Biochemist: This site on a DUF4261 domain-containing protein from Streptosporangiales mixes nonpolar helical surface with charged side chains and exposed loop backbone. How can a nanobody cover the greasy parts while satisfying the polar groups it takes out of water?

The target is: MTAQHPHPIAEHPHPIAERPHPMSAAALLRSGATAVKNESSGIAHGRDRWLALADQAADLTDEGLAEVTDEDLAGALVAAWVKRPIHDGQVLYSCGMHLLGAPEVEIEVGAAPPAKAELPELVAHLDTLAIYLLTDPRAEEIEDGAGFRMTEDAPRWSLRTGPCDRYDEDDLFFNPYGYVRLTPAP

The starting nanobody is: QVQLVESGGGPVEAGGSLRLSCAASGRISFSNYMAWFRQAPGKEREFLSVLDWGGGTPSIADSVKGRFTMSRDPAKITVYLQMNGLKPEDTAVYYCAAGIVLYDRNGKPSPYFEDWGQGTQVTVSS

The two are predicted to dock like this:
């Protein structure tokens, strides 16, 4: 269980590196542009969705509002910038975490596509890991083979880490932070 | 679970209009997609439109483009299908569906629609 600090955004040293601020995209849309296309992740958001996400992010940073957590902000940023889930035949993965300064998140699903009933839980697992990578300062210390649990009582996963091998270094989708993959624990 | 209830169907004369509604209840994830389908007697279920629940521009099937539009109420968990210029061949049971979109490596979407409404009958008389 992660404890909340009185100033959670200002107290996180490096979980969110320099990134396009969602407010900048919202400001562009509010100035009359019809849509902002996220070229790096391949996600196209309509004007209304970008405005809703930007308002959610702005509300999260407004000093007059109640207890906003870093996890809430990270969740909004993932929703705005990260395409998931993408299936490669073995793994569900994300594209866009590099815009937020973090590794891509992945989960091993095997040779068959996941059953439709499993898909919401698998996406929730990806999002839980993504939020952890963005908000917990110790995420930078993850080693290959480390354990991970969604909650204290949840099954243990094993984390695999590695460099980005899905895209060449000159590709817009290249993630210089690599990936973190949820695999079944041994 | 998500429960979906369609309404707004019924008889209509050719050339007329109907607006179908789909109210969702239960937990809808931030990334859910909602869609409209129809099924005429003896035919396979036909995709009509899909919308990311959180926003975005709906995708509309070519067969009804220009006549049907999909929208949402941002203040409610409700989507709509506006149907104009109705023809006898639009007679069908119309279904609302919800689910998650899975992408392949090329960005091609494969919607996994987990939840379906019971359907609402639309009957277009000549």
């Amino acid at each position: 269980m992660t404890a909340q600090h009185p100033h959670p955004i200002a107290e996180h040293p490096h979980p969110i590196a320099e990134r396009p601020h969602p407010m900048s995209a919202a400001a562009l849309l509010r100035s009359g542009a019809t849509a902002v296309k996220n070229e790096s992740s391949g996600i196209a958001h309509g004007r209304d969705r970008w405005l809703a996400l930007a308002d959610q992010a702005a509300d999260l940073t407004d000093e007059g509002l109640a207890e906003v957590t870093d996890e809430d902000l990270a969740g909004a940023l993932v929703a705005a910038w990260v395409k998931r889930p993408i299936h490669d035949g073995q793994v569900l993965y994300s594209c866009g975490m590099h815009l937020l300064g973090a590794p891509e998140v992945e989960i091993e699903v095997g040779a068959a596509p996941p059953a439709k009933a499993e898909l919401p839980e698998l996406v929730a697992h990806l999002d839980t890991l993504a939020i952890y990578l963005l908000t917990d300062p110790r995420a930078e210390e993850i080693e290959d083979g480390a354990g991970f649990r969604m909650t204290e009582d949840a099954p243990r996963w094993s984390l695999r880490t590695g460099p980005c091998d899905r895209y060449d270094e000159d590709d817009l989708f290249f993630n210089p932070y690599g990936y973190v993959r949820l695999t079944p624990a041994p | 679970q998500v429960q979906l209830v369609e309404s707004g169907g019924g008889p209509v004369e050719a050339g007329g209009s109907l607006r179908l509604s789909c109210a969702a209840s239960g937990r809808i994830s931030f990334s859910n997609y909602m869609a409209w389908f129809r099924q005429a007697p003896g035919k396979e279920r036909e995709f009509l439109s899909v919308l990311d629940w959180g926003g975005g521009t709906p995708s509309i099937a070519d067969s009804v483009k220009g006549r049907f539009t999909m929208s949402r109420d941002p203040a409610k968990i409700t989507v709509y299908l506006q149907m104009n210029g109705l023809k006898p061949e639009d007679t069908a049971v119309y279904y609302c569906a919800a689910g998650i979109v899975l992408y392949d490596r090329n960005g091609k979407p494969s919607p996994y629609f987990e939840d379906w409404g019971q359907g609402t009958q639309v009957t277009v008389s000549s």

Structural biologist: We can examine that by comparing each mutant with the reference, the best design so far. All the complexes are modeled, so both structures and binding outcomes are predictions rather than measurements. Numbering runs sequentially along each chain, without an antibody scheme.

At the start, CDR3 makes most of the contacts. Its Ile100, Leu102 and Tyr112 gather around target Leu119, while its Tyr103 forms backbone-to-backbone hydrogen bonds with target Pro85 and His87.

Biochemist: What does Phe30Ile in CDR1 do?

Structural biologist: It ranks higher and becomes the reference. The phenylalanine lies against target Arg49, whereas the smaller, branched isoleucine has no steady partner. The contacts don't explain the gain.

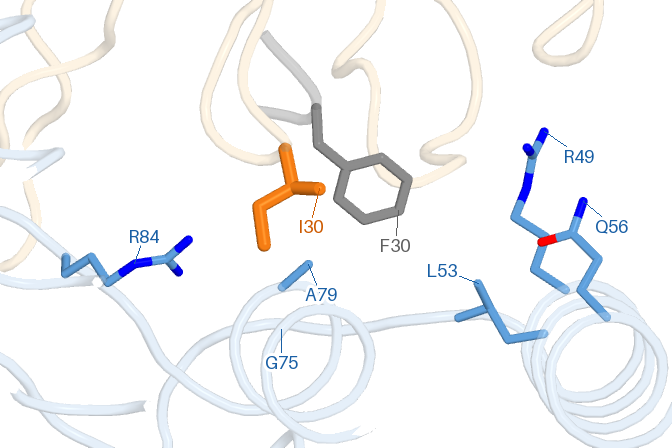
Phe30Ile is shown with target Arg49, Leu53 and Ala79, with the old side chain gray, the new one orange and target residues blue. These views use one predicted model apiece and draw its polar contacts as dashes; only those that persist from model to model count as bonds in the text.

Biochemist: And Tyr103Ile with Arg105Ser, both in CDR3?

Structural biologist: Predicted binding is far weaker. In the reference, the tyrosine rests on target Lys83 and Ile86, and the arginine on target Asp88. The mutant cannot be placed with confidence. Smaller side chains may leave that target loop poorly supported, but neither mutation can be blamed individually.

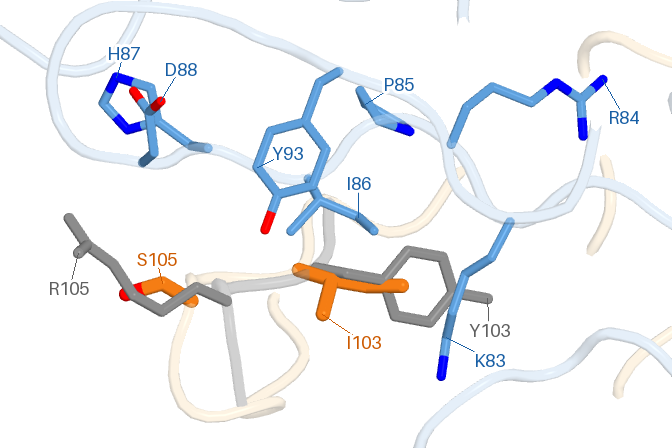
Tyr103Ile and Arg105Ser appear with the target loop from Lys83 to Asp88.

Biochemist: How about Gly56Thr in CDR2 with Arg105Ile in CDR3?

Structural biologist: The pair is predicted to be beneficial, and both are carried forward. Binder position 56 gives up a faint contact with target Arg49. Isoleucine meets target Asp88 as the arginine does, so that contact needs no positive charge. Which mutation helps is unclear.

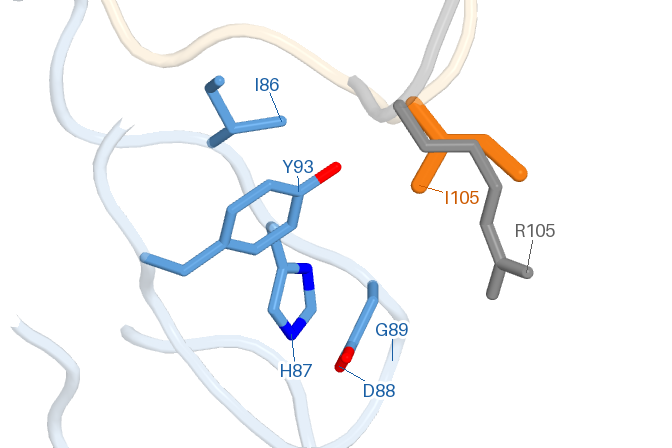
Arg105Ile is drawn with target Ile86, His87 and Asp88.

Biochemist: What happens with Trp53Glu in CDR2 and Asp104Tyr in CDR3?

Structural biologist: That mutant ranks far lower and has no reliable pose. In the reference, the tryptophan lacks a steady target contact and the aspartate only grazes target Ile86 and His87, so direct contacts explain little. Either residue might help shape its own loop.

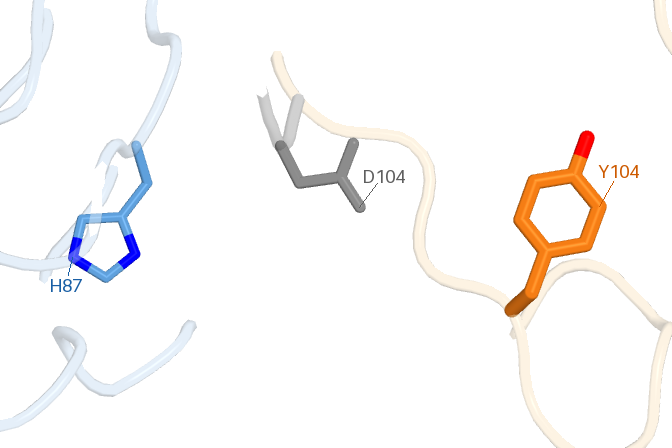
Asp104Tyr is overlaid on the earlier design's pose, with target His87.

Biochemist: Take Gly54Val and Pro58Arg, both in CDR2.

Structural biologist: This mutant is predicted to bind more tightly and becomes the reference. Where glycine only brushes target Arg49, valine hydrogen-bonds to it through the backbone and settles against target Leu53, Ala76 and Ala80. The new arginine skims target Ile43, Ala44 and His45, whereas proline has no steady partner.

The pose also shifts: binder Ile30 reaches target Val78 and Asp127, and binder Ser31 hydrogen-bonds to target Arg84. Valine covering a nonpolar patch is a plausible explanation, though the two mutations aren't separated.

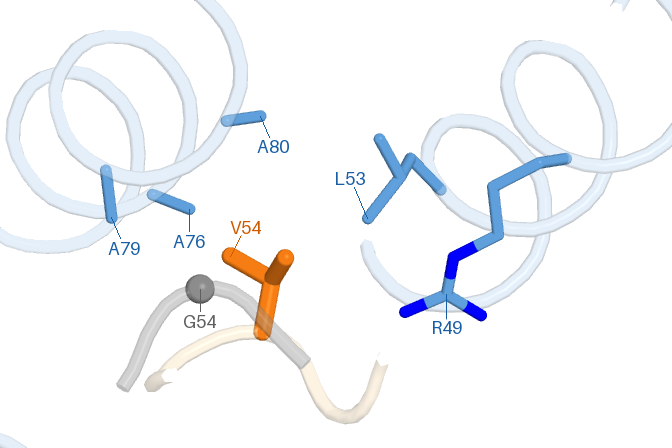
Gly54Val is shown with target Arg49, Leu53, Ala76 and Ala80, the old binder overlaid on the new pose.

Biochemist: What of Ile28Thr in CDR1 with Gly55Asp in CDR2?

Structural biologist: It is far inferior by the score. Binder position 28 has no steady contact either way, and position 55 loses its light touch on target Arg49. The pose moves, and although binder Leu102 gains target His87, binder Ile30 leaves target Gly75, Val78 and Asp127. That displacement may account for the cost.

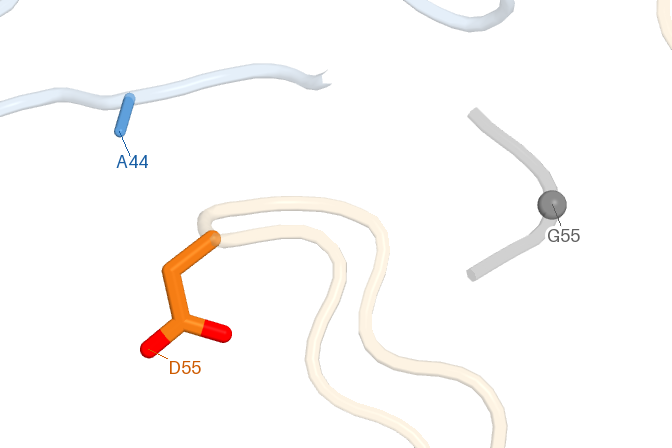
Gly55Asp is shown with target Ala44, the old binder superimposed on the new pose.

Biochemist: Suppose Ile30Phe and Val54Gly restore those starting residues.

Structural biologist: Predicted binding is weaker. In a shifted pose, phenylalanine keeps target Asp127 but loses Gly75 and Val78. Glycine gives up the valine's nonpolar contacts and hydrogen bond, and binder Thr56 also loses a hydrogen bond to target Arg49. Compact, branched side chains seem to fit these helices better.

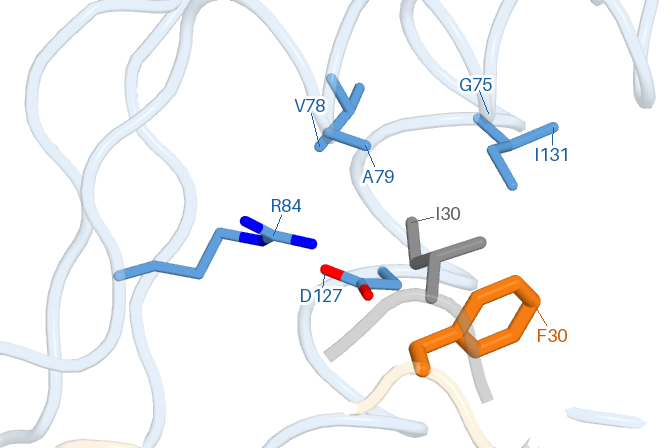
Ile30Phe appears with target Gly75, Val78 and Asp127.

Biochemist: And Tyr103Gly with Tyr112Trp in CDR3?

Structural biologist: Together they are predicted to be strongly deleterious, and no dependable pose emerges. In the reference, binder Tyr103 lies along target Lys83 through Ile86, and binder Tyr112 against target Lys116 and Leu119. Glycine removes a ring and loosens the backbone, while tryptophan needs more room. Either could contribute.

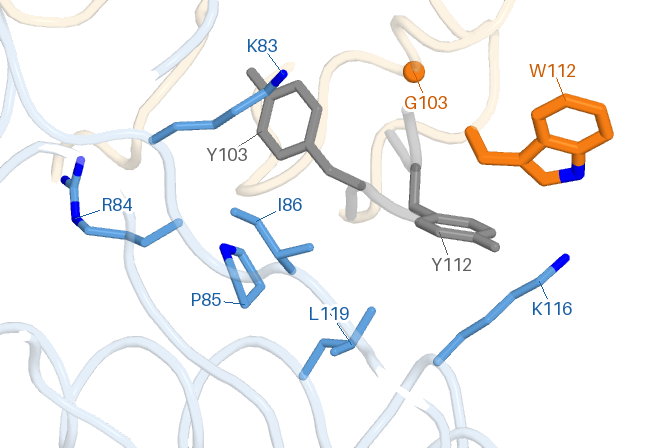
Tyr103Gly and Tyr112Trp are laid onto the earlier pose, with target Lys83, Ile86, Lys116 and Leu119.

Biochemist: How does Gly55Asp fare alongside Tyr103Phe?

Structural biologist: The mutant ranks lower. Aspartate again finds no steady partner. Phenylalanine preserves the backbone hydrogen bonds and contact with target Lys83 and Ile86, but loses packing against Arg84 and Pro85. Binder Ile30 trades target Val78 and Asp127 for Ala79, and binder Val54 leaves target Leu53. The missing hydroxyl therefore cannot be singled out.

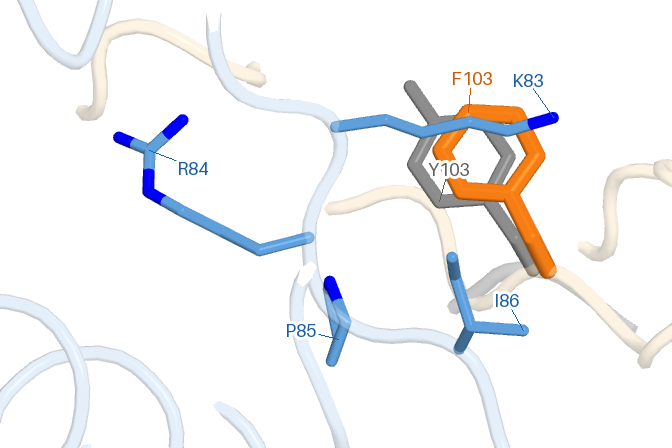
Tyr103Phe is drawn with target Lys83, Arg84, Pro85 and Ile86.

Biochemist: What about Trp53Tyr and Thr57Val in CDR2?

Structural biologist: Predicted binding is stronger, and both enter the reference. Tyrosine sits on target Ala79, as tryptophan does by this stage, and neither threonine nor valine has a steady target contact. The reason for the gain isn't evident from the contacts.

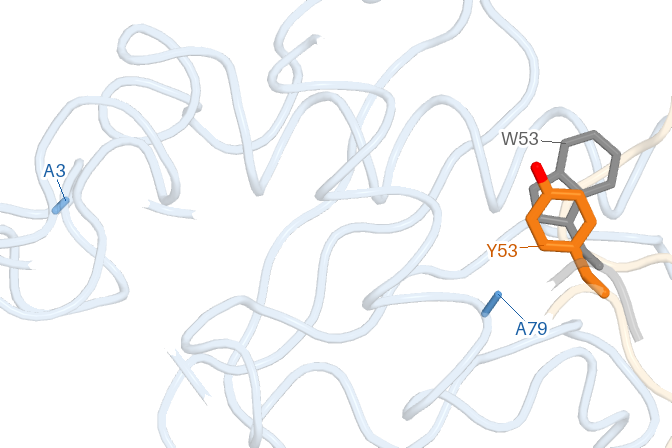
Trp53Tyr is shown with target Ala3 and Ala79.

Biochemist: What does Gly107Leu in CDR3 do alone?

Structural biologist: It is predicted to be neutral and isn't kept. Glycine scarcely reaches target Lys83, while leucine lies against Lys83, Ile86 and Phe173. The extra packing may be offset by losing glycine's backbone freedom.

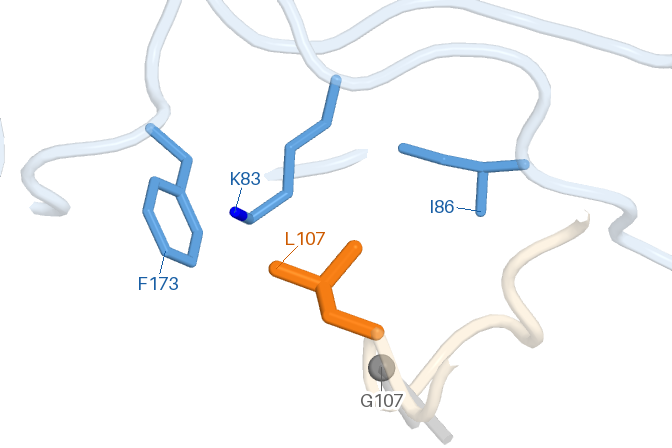
Gly107Leu appears with target Lys83, Ile86 and Phe173.

Biochemist: And Gly107Leu combined with Ile100Val, also in CDR3?

Structural biologist: That ranks about level, so the reference stands. Leucine again meets target Lys83 and Ile86. The shorter valine keeps target Leu119 but loses Pro120 and Val123. Meanwhile, binder Ser31 gains target Val123 and binder Tyr103 gains packing with target Pro85, which may compensate.

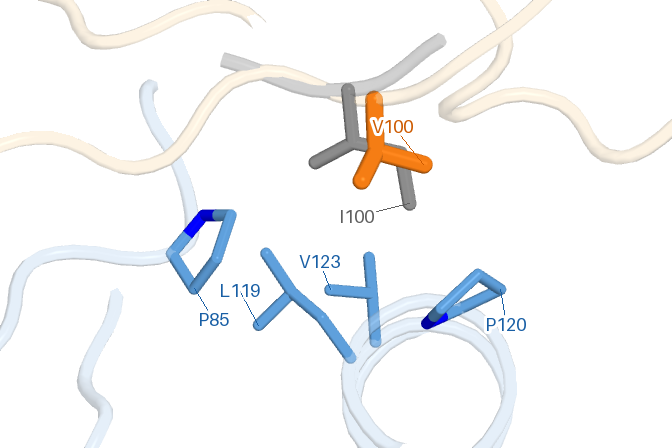
Ile100Val is drawn with target Leu119, Pro120 and Val123.

Biochemist: How does Gly55Glu in CDR2 compare?

Structural biologist: It is predicted to bind more weakly. Like glycine, glutamate only grazes target Arg49, forming no salt bridge, and binder Val54 loses target Leu53. Together with the aspartate mutants, this suggests that the loop needs glycine's flexibility here or tolerates an acid poorly.

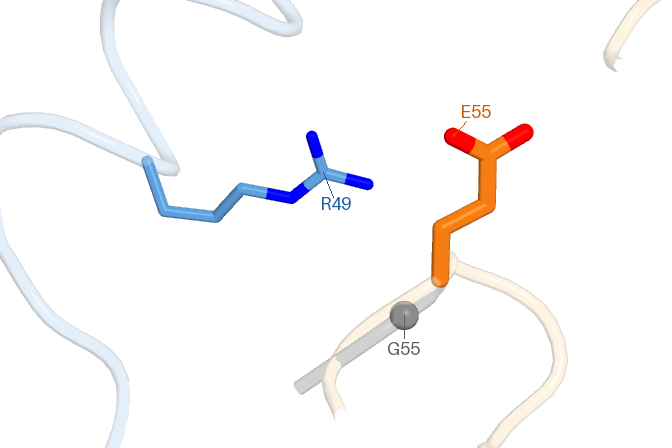
Gly55Glu is shown with target Arg49.

Biochemist: What about Thr56Glu with Arg58Lys in the same loop?

Structural biologist: Predicted binding is essentially unchanged, and neither is adopted. Glutamate replaces threonine's hydrogen bond to target Arg49 with packing and a salt bridge, while lysine loses the faint contacts with target Ile43 through His45. The salt bridge may only repay the cost of stripping water from its charges.

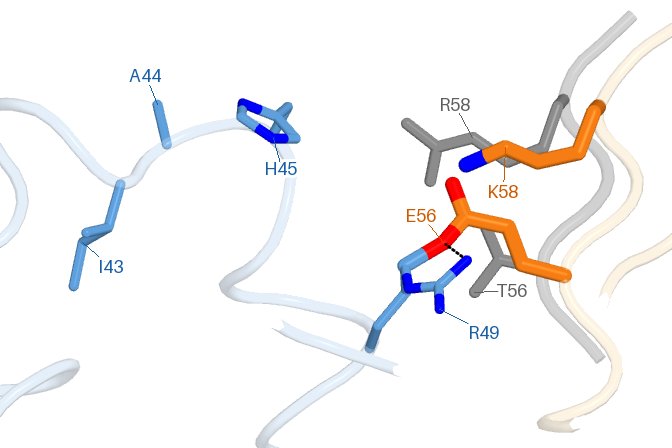
Thr56Glu and Arg58Lys appear with target Ile43, Ala44, His45 and Arg49.

Biochemist: And Arg58Glu in CDR2 with Ile100Val in CDR3?

Structural biologist: By the score it is about equal, leaving the reference in place. Glutamate loses the arginine's marginal contacts, and valine holds target Leu119 and Pro120 but not Val123. Tolerance of a charge reversal suggests that binder position 58 contributes little directly.

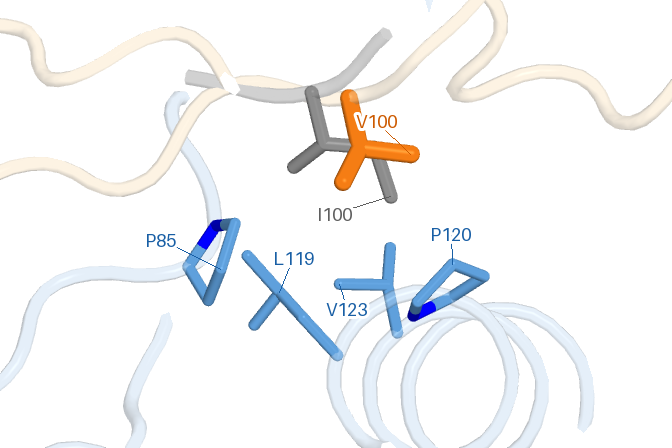
Ile100Val is shown with target Pro85, Leu119, Pro120 and Val123.

Biochemist: What does Tyr103Leu in CDR3 do by itself?

Structural biologist: It ranks far lower. Leucine retains the backbone hydrogen bonds to target Pro85 and His87 and the contact with Ile86, but loses Lys83 and Arg84. The pose shifts, and binder Val54 parts from target Leu53. Backbone pairing seems insufficient without a broad, flat ring across this loop.

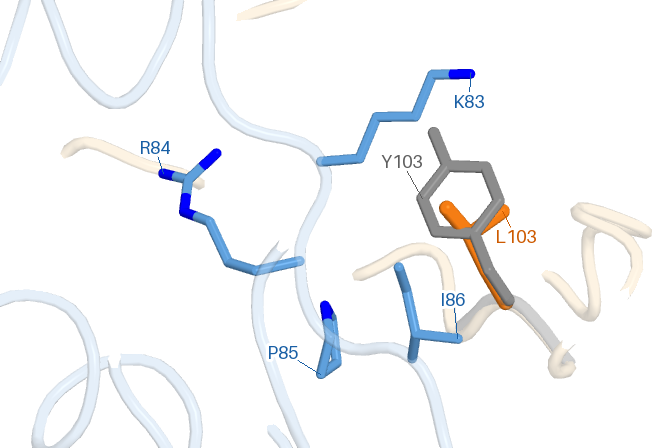
Tyr103Leu is drawn with target Lys83, Arg84, Pro85 and Ile86.

Biochemist: Which design comes out best overall?

Structural biologist: The one carrying Phe30Ile, Trp53Tyr, Gly54Val, Gly56Thr, Thr57Val, Pro58Arg and Arg105Ile. It ranks far above the start, and its interface is predicted with confidence.

Its sequence is: QVQLVESGGGPVEAGGSLRLSCAASGRISISNYMAWFRQAPGKEREFLSVLDYVGTVRSIADSVKGRFTMSRDPAKITVYLQMNGLKPEDTAVYYCAAGIVLYDINGKPSPYFEDWGQGTQVTVSS

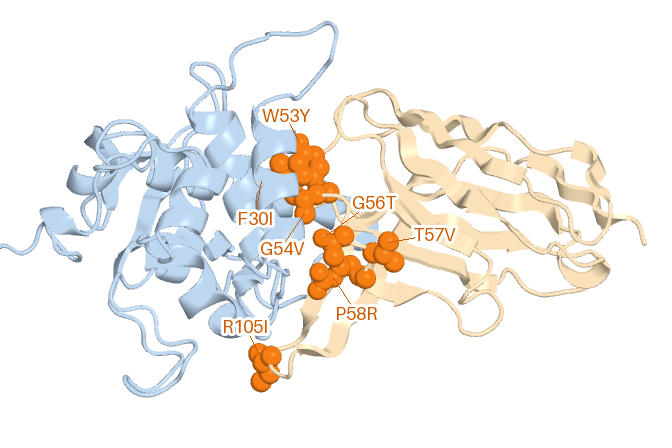
The whole final complex has the target in pale blue and the binder in pale orange, with side chains that differ from the start as orange spheres.

Biochemist: So what does this target want from a binder?

Structural biologist: In CDR3, the predictions favor tyrosine at 103, covering target Lys83, Arg84 and Ile86 while its backbone pairs with Pro85 and His87. Binder Ile100, Leu102 and Tyr112 provide nonpolar surface around target Leu119, with valine apparently tolerated at 100. An uncharged isoleucine at 105 suffices beside target Asp88.

In the other loops, they favor branched nonpolar residues: binder Ile30 against target Gly75 and Val78, and binder Val54 against target Leu53. An aromatic ring at binder position 53 covers target Ala79. Nearby charges get polar partners, with binder Ser31 bonding to target Arg84 and Asp127, and binder Thr56 to target Arg49.

They argue against losing the ring at binder position 103, placing an acid at 55, or combining Trp53Glu with Asp104Tyr. Added packing at 107 and a salt bridge from 56 bring no predicted gain in these mutants, so a new contact alone is no reason to keep a mutation.